The target is the Holliday junction ATP-dependent DNA helicase RuvB.

Target sequence: MKKIVERSGNILEVDADEDAVQEIAKRSRATPRIANRLLKRVRDFAEVKGDGTLTHSLSREALELLEIDEYGLDEIDRRILVLIIEKFSGGPVGLNTIAAAIQEEMDTISDVYEPFLLQCGFLARTPRGRIATETAYEYLGRKTPIR

Starting minibinder sequence: SWSAKRKKQVLKWLKKAKHVSPANKKEVVKQIKKLEKLDKENEKVNKKYQAVYKKYNKSKSKKDSREADRLKKELLKIVLKQVKAENKIDRAIA

Structure prediction before any mutation:
């Protein structure tokens, strides 16, 4: 995973020290897409708070402040999954319904959160909306309903 | 997540919470009781919704599609009330 994070950092043109690479790798769980998402968010934090260099201390601070877990999910990602599973019994549910219930802008859900949740397999599309997958149930420690 | 376990934990904590006013403690209890009722209502409607959605997947009928849409709208109304109650608790104990 460390080499995947290093390659992702090079592609994103991010200057990161070795300890920062290791911290991001721990949170990425051997998944290049999680590593890329974490690198982008930590990079954006470092550009605001520092000179754009990813030091270990900046990377830890960014991950803690953004509440990004080892799956690359932040608080809003978790609220989306909890909503679908707990309030809609796993779905299907549309993005407009999710946005209304979470009290977030539709564009934020559709542009930032849904693409990553789909890519990582936490959500799936159906003709009637999004459903939470077995992966999402396991992530939250819930039993998948019998279908 | 306002699971049954969390509701019990918050009520136990609330007895010892010296920083929460008596008025806010009453509000938390009120909203937790409201959530318990809403959760039961959600469960009933969700059960119907999942059953109709499963039937629709086999039938593809307009009748089943309209019923699924009706139940989904009913669910959203309940969910918005649940979220409102949860937010009131969070504000009262903040």
């Amino acid at each position: 995973m460390k080499k995947i994070v290093e390659r992702s950092g090079n592609i994103l043109e991010v200057d990161a020290d070795e300890d920062a690479v290791q911290e991001i790798a721990k949170r990425s769980r051997a998944t290049p897409r999680i590593a890329n998402r974490l690198l982008k968010r930590v990079r954006d934090f470092a550009e605001v708070k520092g000179d754009g260099t990813l030091t270990h201390s900046l990377s830890r601070e960014a991950l803690e402040l953004l509440e990004i877990d080892e799956y690359g999910l932040d608080e809003i990602d978790r609220r989306i999954l909890v909503l679908i599973i707990e309030k809609f019994s796993g779905g299907p549910v549309g993005l407009n319904t999710i946005a209304a219930a979470i009290q977030e802008e539709m564009d934020t859900i559709s542009d930032v959160y849904e693409p990553f949740l789909l890519q990582c397999g936490f959500l799936a599309r159906t003709p009637r909306g999004r459903i939470a997958t077995e992966t999402a149930y396991e992530y939250l420690g819930r039993k998948t309903p019998i279908r | 997540s306002w699971s049954a376990k969390r509701k019990k934990q918050v009520l136990k904590w609330l007895k010892k919470a010296k920083h929460v006013s008596p008025a806010n403690k009453k509000e938390v209890v009120k909203q937790i009781k409201k959530l318990e009722k809403l959760d039961k209502e959600n469960e009933k409607v969700n059960k119907k919704y999942q059953a109709v959605y499963k039937k629709y997947n086999k039938s593809k009928s307009k009748k089943d599609s309209r019923e699924a849409d009706r139940l989904k709208k009913e669910l959203l109304k309940i969910v918005l009330k649940q979220v409102k109650a949860e937010n009131k608790i969070d504000r009262a104990i903040a």

All structures and binding outcomes here are computational predictions, and none has been measured.

## Round 1: E86Q

Binder E86, on helix 3, forms a salt bridge with target K87. E86Q is predicted to render the binder far less sticky toward the target, so the starting design remains the current lead. The variant has no reliable pose. Glutamine is about the size of glutamate, which points to the lost charge as the cause.

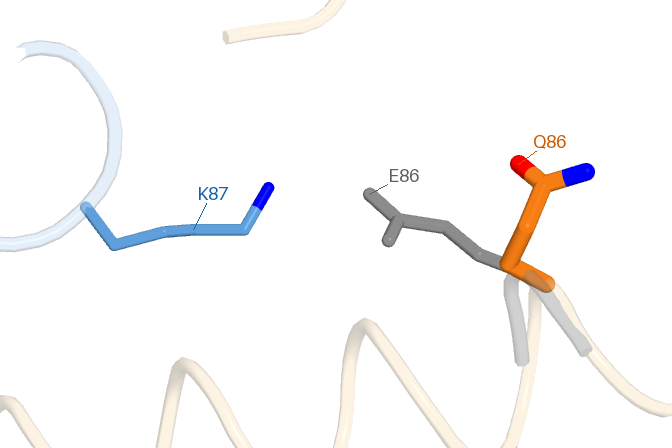
E86Q laid onto the starting pose near target K87, with the old side chain gray, the new one orange and the target blue. Only one of the repeated predictions is pictured each time, with dashes for its possible hydrogen bonds; a bond that most other predictions lack is treated as absent in the text.

## Round 2: D69E

Binder D69, also on helix 3, makes a salt bridge with target R128. For D69E, the computed binding verdict is unfavorable, and the change is dropped. The glutamate only grazes R128. Its charge is the same, so the extra methylene probably carries the carboxylate out of position.

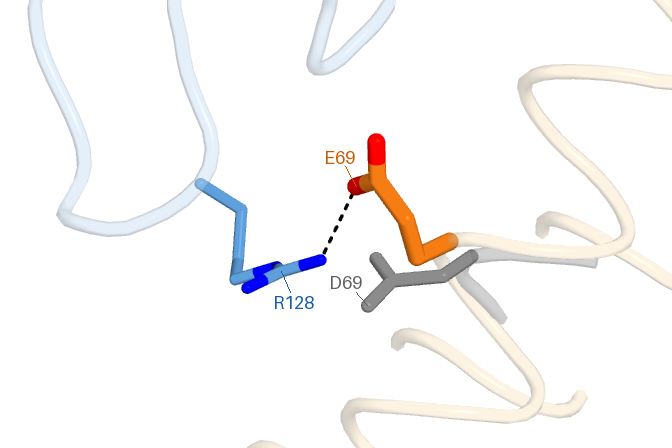
D69E beside target R128.

## Round 3: N42H

On helix 2, binder N42 hydrogen-bonds to the backbone of target K87. Carrying N42H, the design is expected to bind far more weakly than the current lead, which stands. The variant cannot be placed with confidence, perhaps because the ring is too bulky so near the target's main chain.

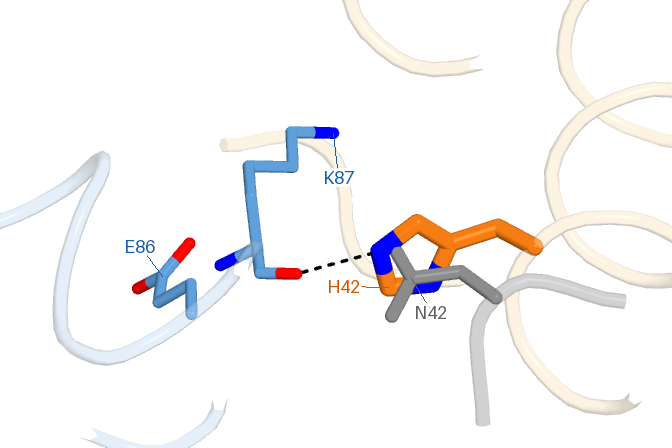
N42H with target E86 and K87.

## Round 4: A4P

Binder A4, on helix 1, has no steady contact with the target. A4P leaves the modelled binder about as sticky as before and is not kept. The proline finds no steady partner either. Binder S1 loses its hydrogen bond to target E86, suggesting that this bond contributes little.

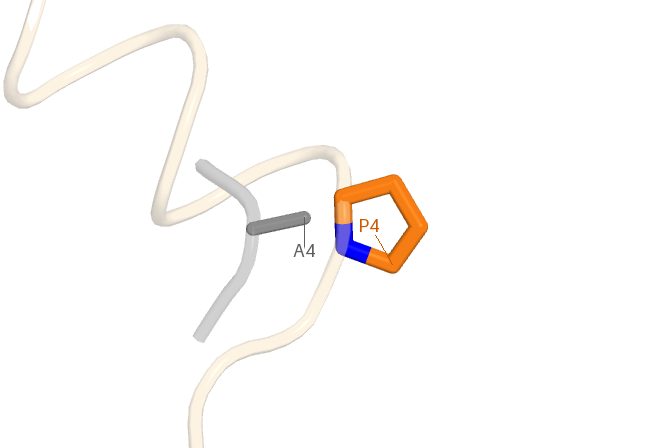
A4P, with no target residue near enough to draw.

## Round 5: N46D, Y56W, L75A, L80K

On helix 2, binder N46 hydrogen-bonds to target S89 and the K87 backbone while resting against F88 and S89, and binder Y56 lies against target R128. On helix 3, binder L75 contacts target F88, and L80 brushes target A100 and A101.

The predicted verdict on these changes is strongly unfavorable, and the set is discarded. No convincing pose emerges. Aspartate cannot donate asparagine's hydrogen bonds, and alanine offers F88 less surface, but no single change can be blamed.

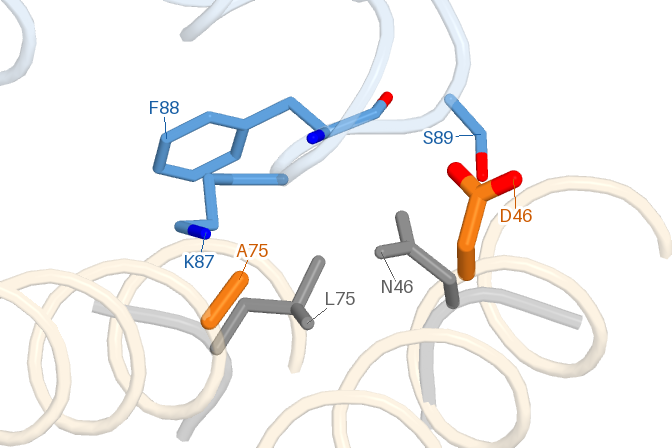
N46D and L75A overlaid on the earlier pose, with target K87, F88 and S89.

## Round 6: N46L, S65G, K72H, E86L

Binder N46 holds the target's K87–S89 stretch, and binder E86 pairs with K87. On helix 3, binder S65 hydrogen-bonds to target R128, while binder K72 puts a like charge near that arginine.

With all four changes, the binder is predicted to be far weaker than the current lead, and none is kept. Its placement is uncertain. Losing the E86 charge could be enough, judging from round 1, though other polar contacts are removed too.

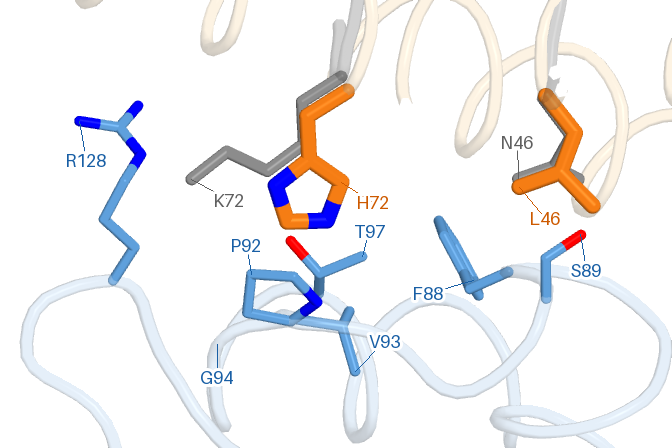
N46L and K72H laid onto the earlier pose, near target F88, S89, T97 and R128.

## Round 7: E86Y

Here tyrosine replaces the binder glutamate that pairs with target K87. E86Y renders the binder much less sticky in the prediction and is set aside. Again there is no trustworthy pose. An amide and an aromatic ring fare alike, strengthening the inference that this design needs the negative charge.

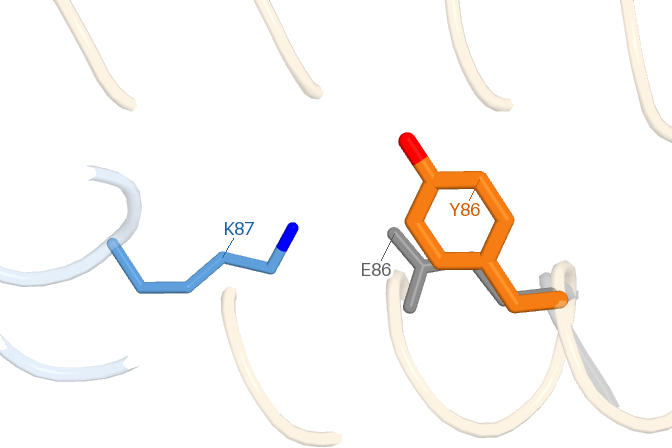
E86Y superimposed on the earlier pose beside target K87.

## Round 8: Y53I, K55L, Y56W, Q82E

On helix 2, binder Y53 rests on target P92 and R128, Y56 also meets R128, and K55 has no steady partner. Binder Q82, on helix 3, lies against target K87. Taking the changes together, the computed verdict is favorable, and this becomes the current lead.

Binder I53 keeps both contacts, L55 remains unengaged, W56 spans target P127 and R128, and E82 adds a salt bridge to K87. The broader ring and the new charge pair are both plausible contributors, but neither is tested alone.

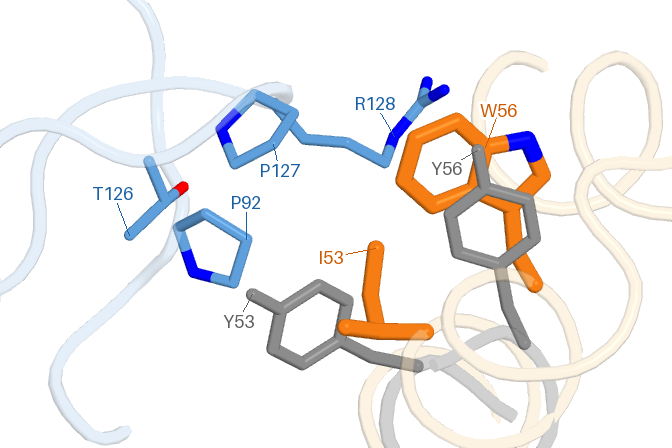
Y53I and Y56W with target P92, T126, P127 and R128.

## Round 9: K72E

Binder K72 still holds its positive charge close to target R128. Carrying K72E, the design is expected to bind more strongly than the current lead, and takes its place.

E72 hydrogen-bonds to the target's G94 backbone and to T97, against which it also packs. Elsewhere, binder S1 and D39 gain a hydrogen bond and a salt bridge, respectively, with target K87, and L76 settles against target A100, while binder Y49, I53 and V79 each lose some packing. The benefit likely comes from relieving repulsion and adding hydrogen bonds.

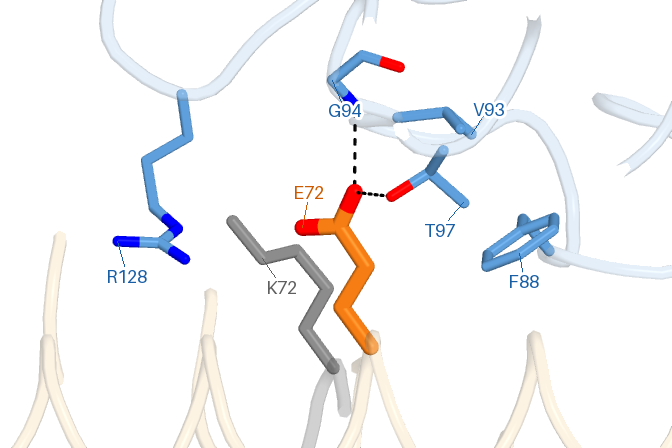
K72E among target F88, V93, G94, T97 and R128.

## Round 10: N46A, I53W, V79W, V83Y

Binder N46 engages the target's K87 backbone and F88, and I53 sits on target P92. On helix 3, binder V79 nestles against target L83, K87 and A101, while V83 skims target A101 and Q103. These changes make the modelled binder far less sticky and are dropped.

All three aromatics find target surface, but A46 hardly makes contact, and binder S65 and D69 lose their bonds to target R128. Added bulk apparently fails to repay the lost polar contacts.

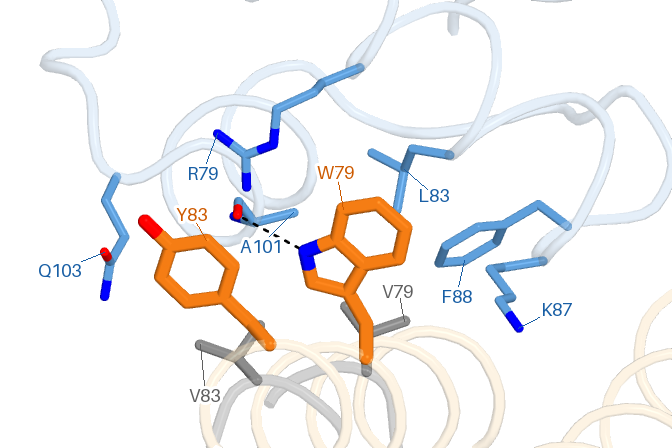
V79W and V83Y with target R79, L83, K87, F88, A101 and Q103.

## Round 11: K54R

In the current lead, binder K54 on helix 2 only brushes target R147. For K54R, the predicted verdict is neutral, so lysine stays. The arginine makes no lasting contact, as might be expected at the edge of an interface.

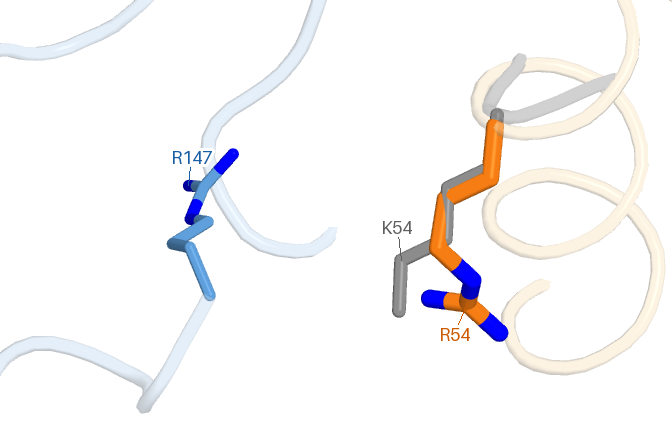
K54R near target R147.

## Round 12: S1Q

S1, at the binder's N-terminus, now hydrogen-bonds to target K87. With S1Q, predicted binding is about the same as the current lead's, and serine is retained. Glutamine leans on K87 without the hydrogen bond, and binder E82 loses its packing there. Neither detail seems to matter much.

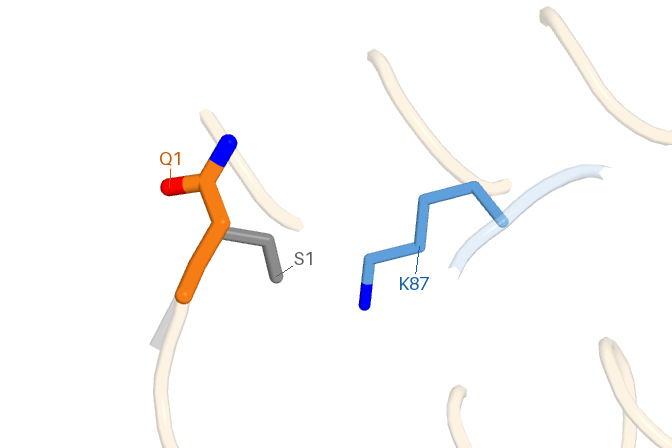
S1Q beside target K87.

## Round 13: Q50F, S65H, L76S, V83F

Binder Q50, on helix 2, hydrogen-bonds to the target backbone at F88 and G91 and lies against S89. On helix 3, S65 bonds to target R128, L76 covers target T97, A100 and A101, and V83 grazes target A101 and Q103. Together the changes are computed to render the binder much less sticky, and are rejected.

H65 keeps the R128 bond and both phenylalanines find packing, but F50 cannot make the backbone bonds, and S76 scarcely reaches the target. Binder D39 also loses its salt bridge. Any of these losses could contribute.

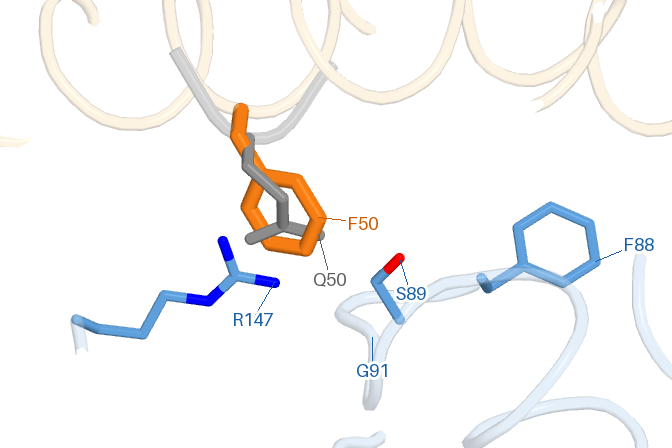
Q50F with target F88, S89, G91 and R147.

## Round 14: N42A

Binder N42 still hydrogen-bonds to the target's K87 backbone. Looking at N42A, the modelled verdict is neutral, and the current lead stands. Alanine makes only glancing contact, while binder N46 trades its K87 backbone bond for one to target S89. The N42 bond seems dispensable here, so histidine's cost in round 3 may reflect bulk, although that was an earlier design.

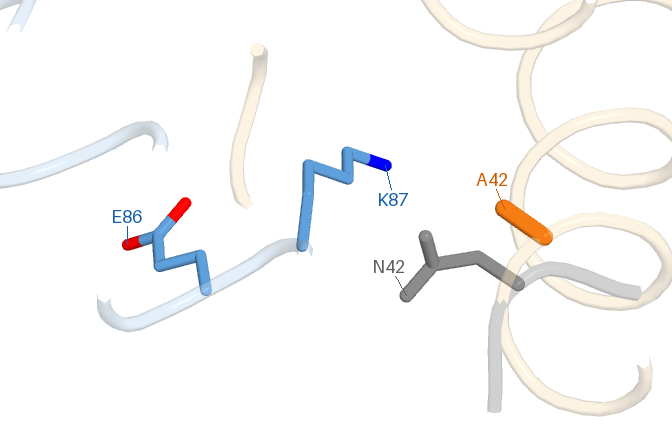
N42A with target E86 and K87.

## Round 15: N46G, Y49F, L76V, L80M

On helix 2, binder N46 and Y49 hydrogen-bond to the target backbone at K87 and P92, respectively. Binder L76 covers target T97, A100 and A101, with L80 at the fringe of those alanines. Carrying these changes, the binder is predicted to be far weaker than the current lead, and none is adopted.

V76 meets target F88 and T97, and M80 reaches A101, but G46 and F49 make little contact. The missing backbone hydrogen bonds are a reasonable suspect, and glycine may also loosen the helix.

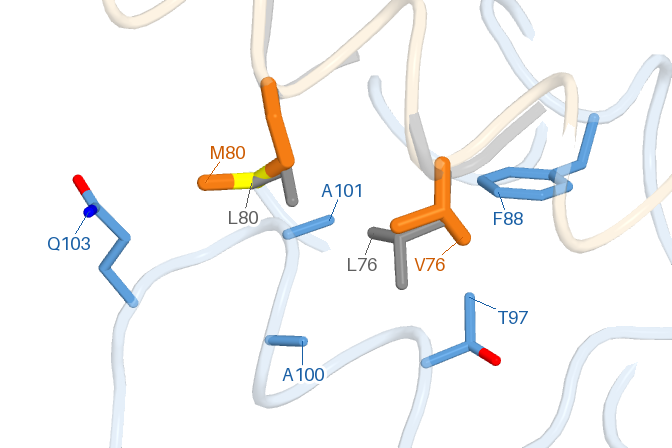
L76V and L80M with target F88, T97, A100, A101 and Q103.

## Round 16: E72Q

Binder E72 hydrogen-bonds to target T97 and the G94 backbone. E72Q leaves the binder about equally sticky in the prediction, so glutamate stays. Glutamine reproduces those bonds and the packing on T97. This suggests that the gain in round 9 does not require a negative charge.

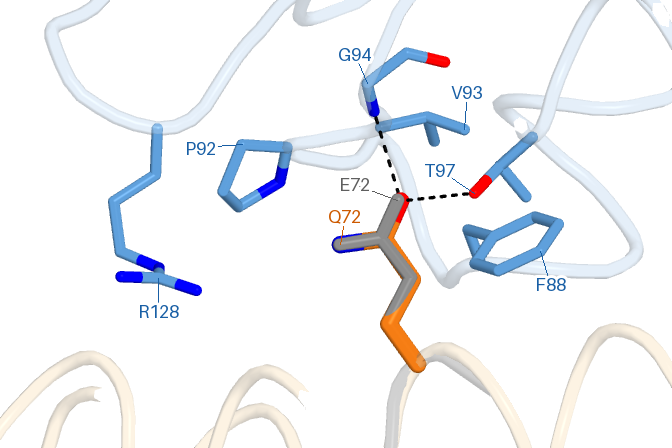
E72Q among target F88, P92, V93, G94, T97 and R128.

## Round 17: A68Q, L75Y, L76W, V79L

Along binder helix 3, A68 skims target R128, L75 rests on target F88, L76 covers target T97, A100 and A101, and V79 meets target L83, K87 and A101. The computed verdict on this set is strongly unfavorable, and it is discarded. No dependable pose is found. Every replacement is larger, so overcrowding is plausible, but there are no contacts to confirm it.

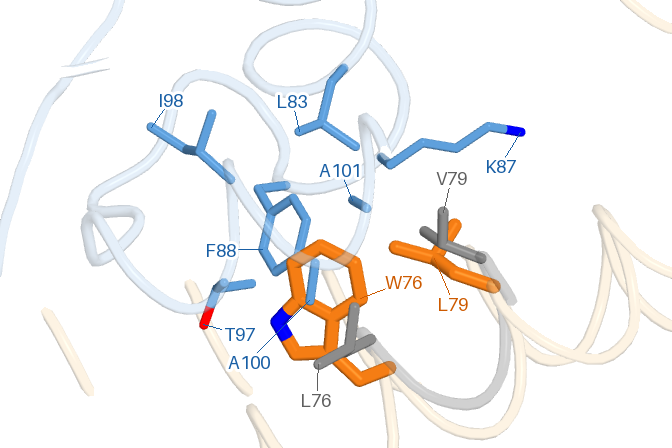
L76W and V79L laid onto the earlier pose, near target L83, K87, F88, T97 and A101.

## The final design

The best design is the one from round 9, carrying Y53I, K55L, Y56W, K72E and Q82E. It is predicted to bind far better than the start, with a confidently modelled interface.

Final sequence: SWSAKRKKQVLKWLKKAKHVSPANKKEVVKQIKKLEKLDKENEKVNKKYQAVIKLWNKSKSKKDSREADRLEKELLKIVLKEVKAENKIDRAIA

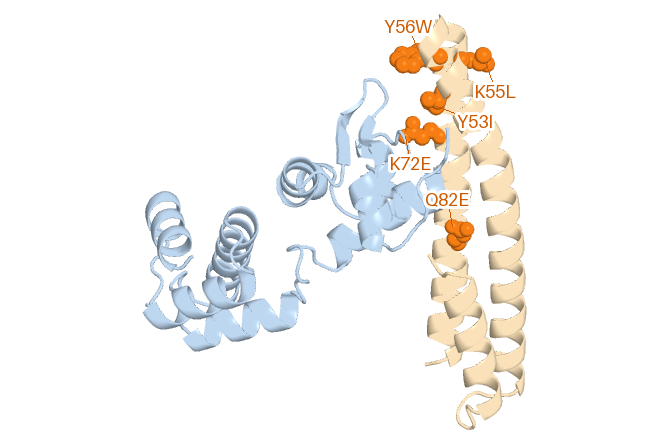
The final complex, with the target pale blue, the binder pale orange and the changed side chains as orange spheres.

## What this target wants

The predictions favor acidic side chains around target K87, supplied in the final design by binder D39 and E82. Binder E86 is also worth keeping: replacing it costs the starting design heavily, although its salt bridge is not among the final contacts. At target R128, they favor the short aspartate at binder 69, accompanied by a hydrogen-bonding residue at 65 and an aromatic at 56. Position 72 does better with glutamate or glutamine, bonding to target G94 and T97, than with lysine.

Between these charged sites, binder N46, Y49 and Q50 hydrogen-bond to the target backbone from K87 to P92, while I53, L75, L76 and V79 provide aliphatic packing. Binder positions 1, 4 and 54 tolerate the changes tried, and 42 accepts alanine in the final design, though histidine fares badly at the start. The predictions argue against stripping the polar groups from 46, 49 and 50 or resizing the hydrophobic residues of helix 3, with the caution that those changes are only tested in combination.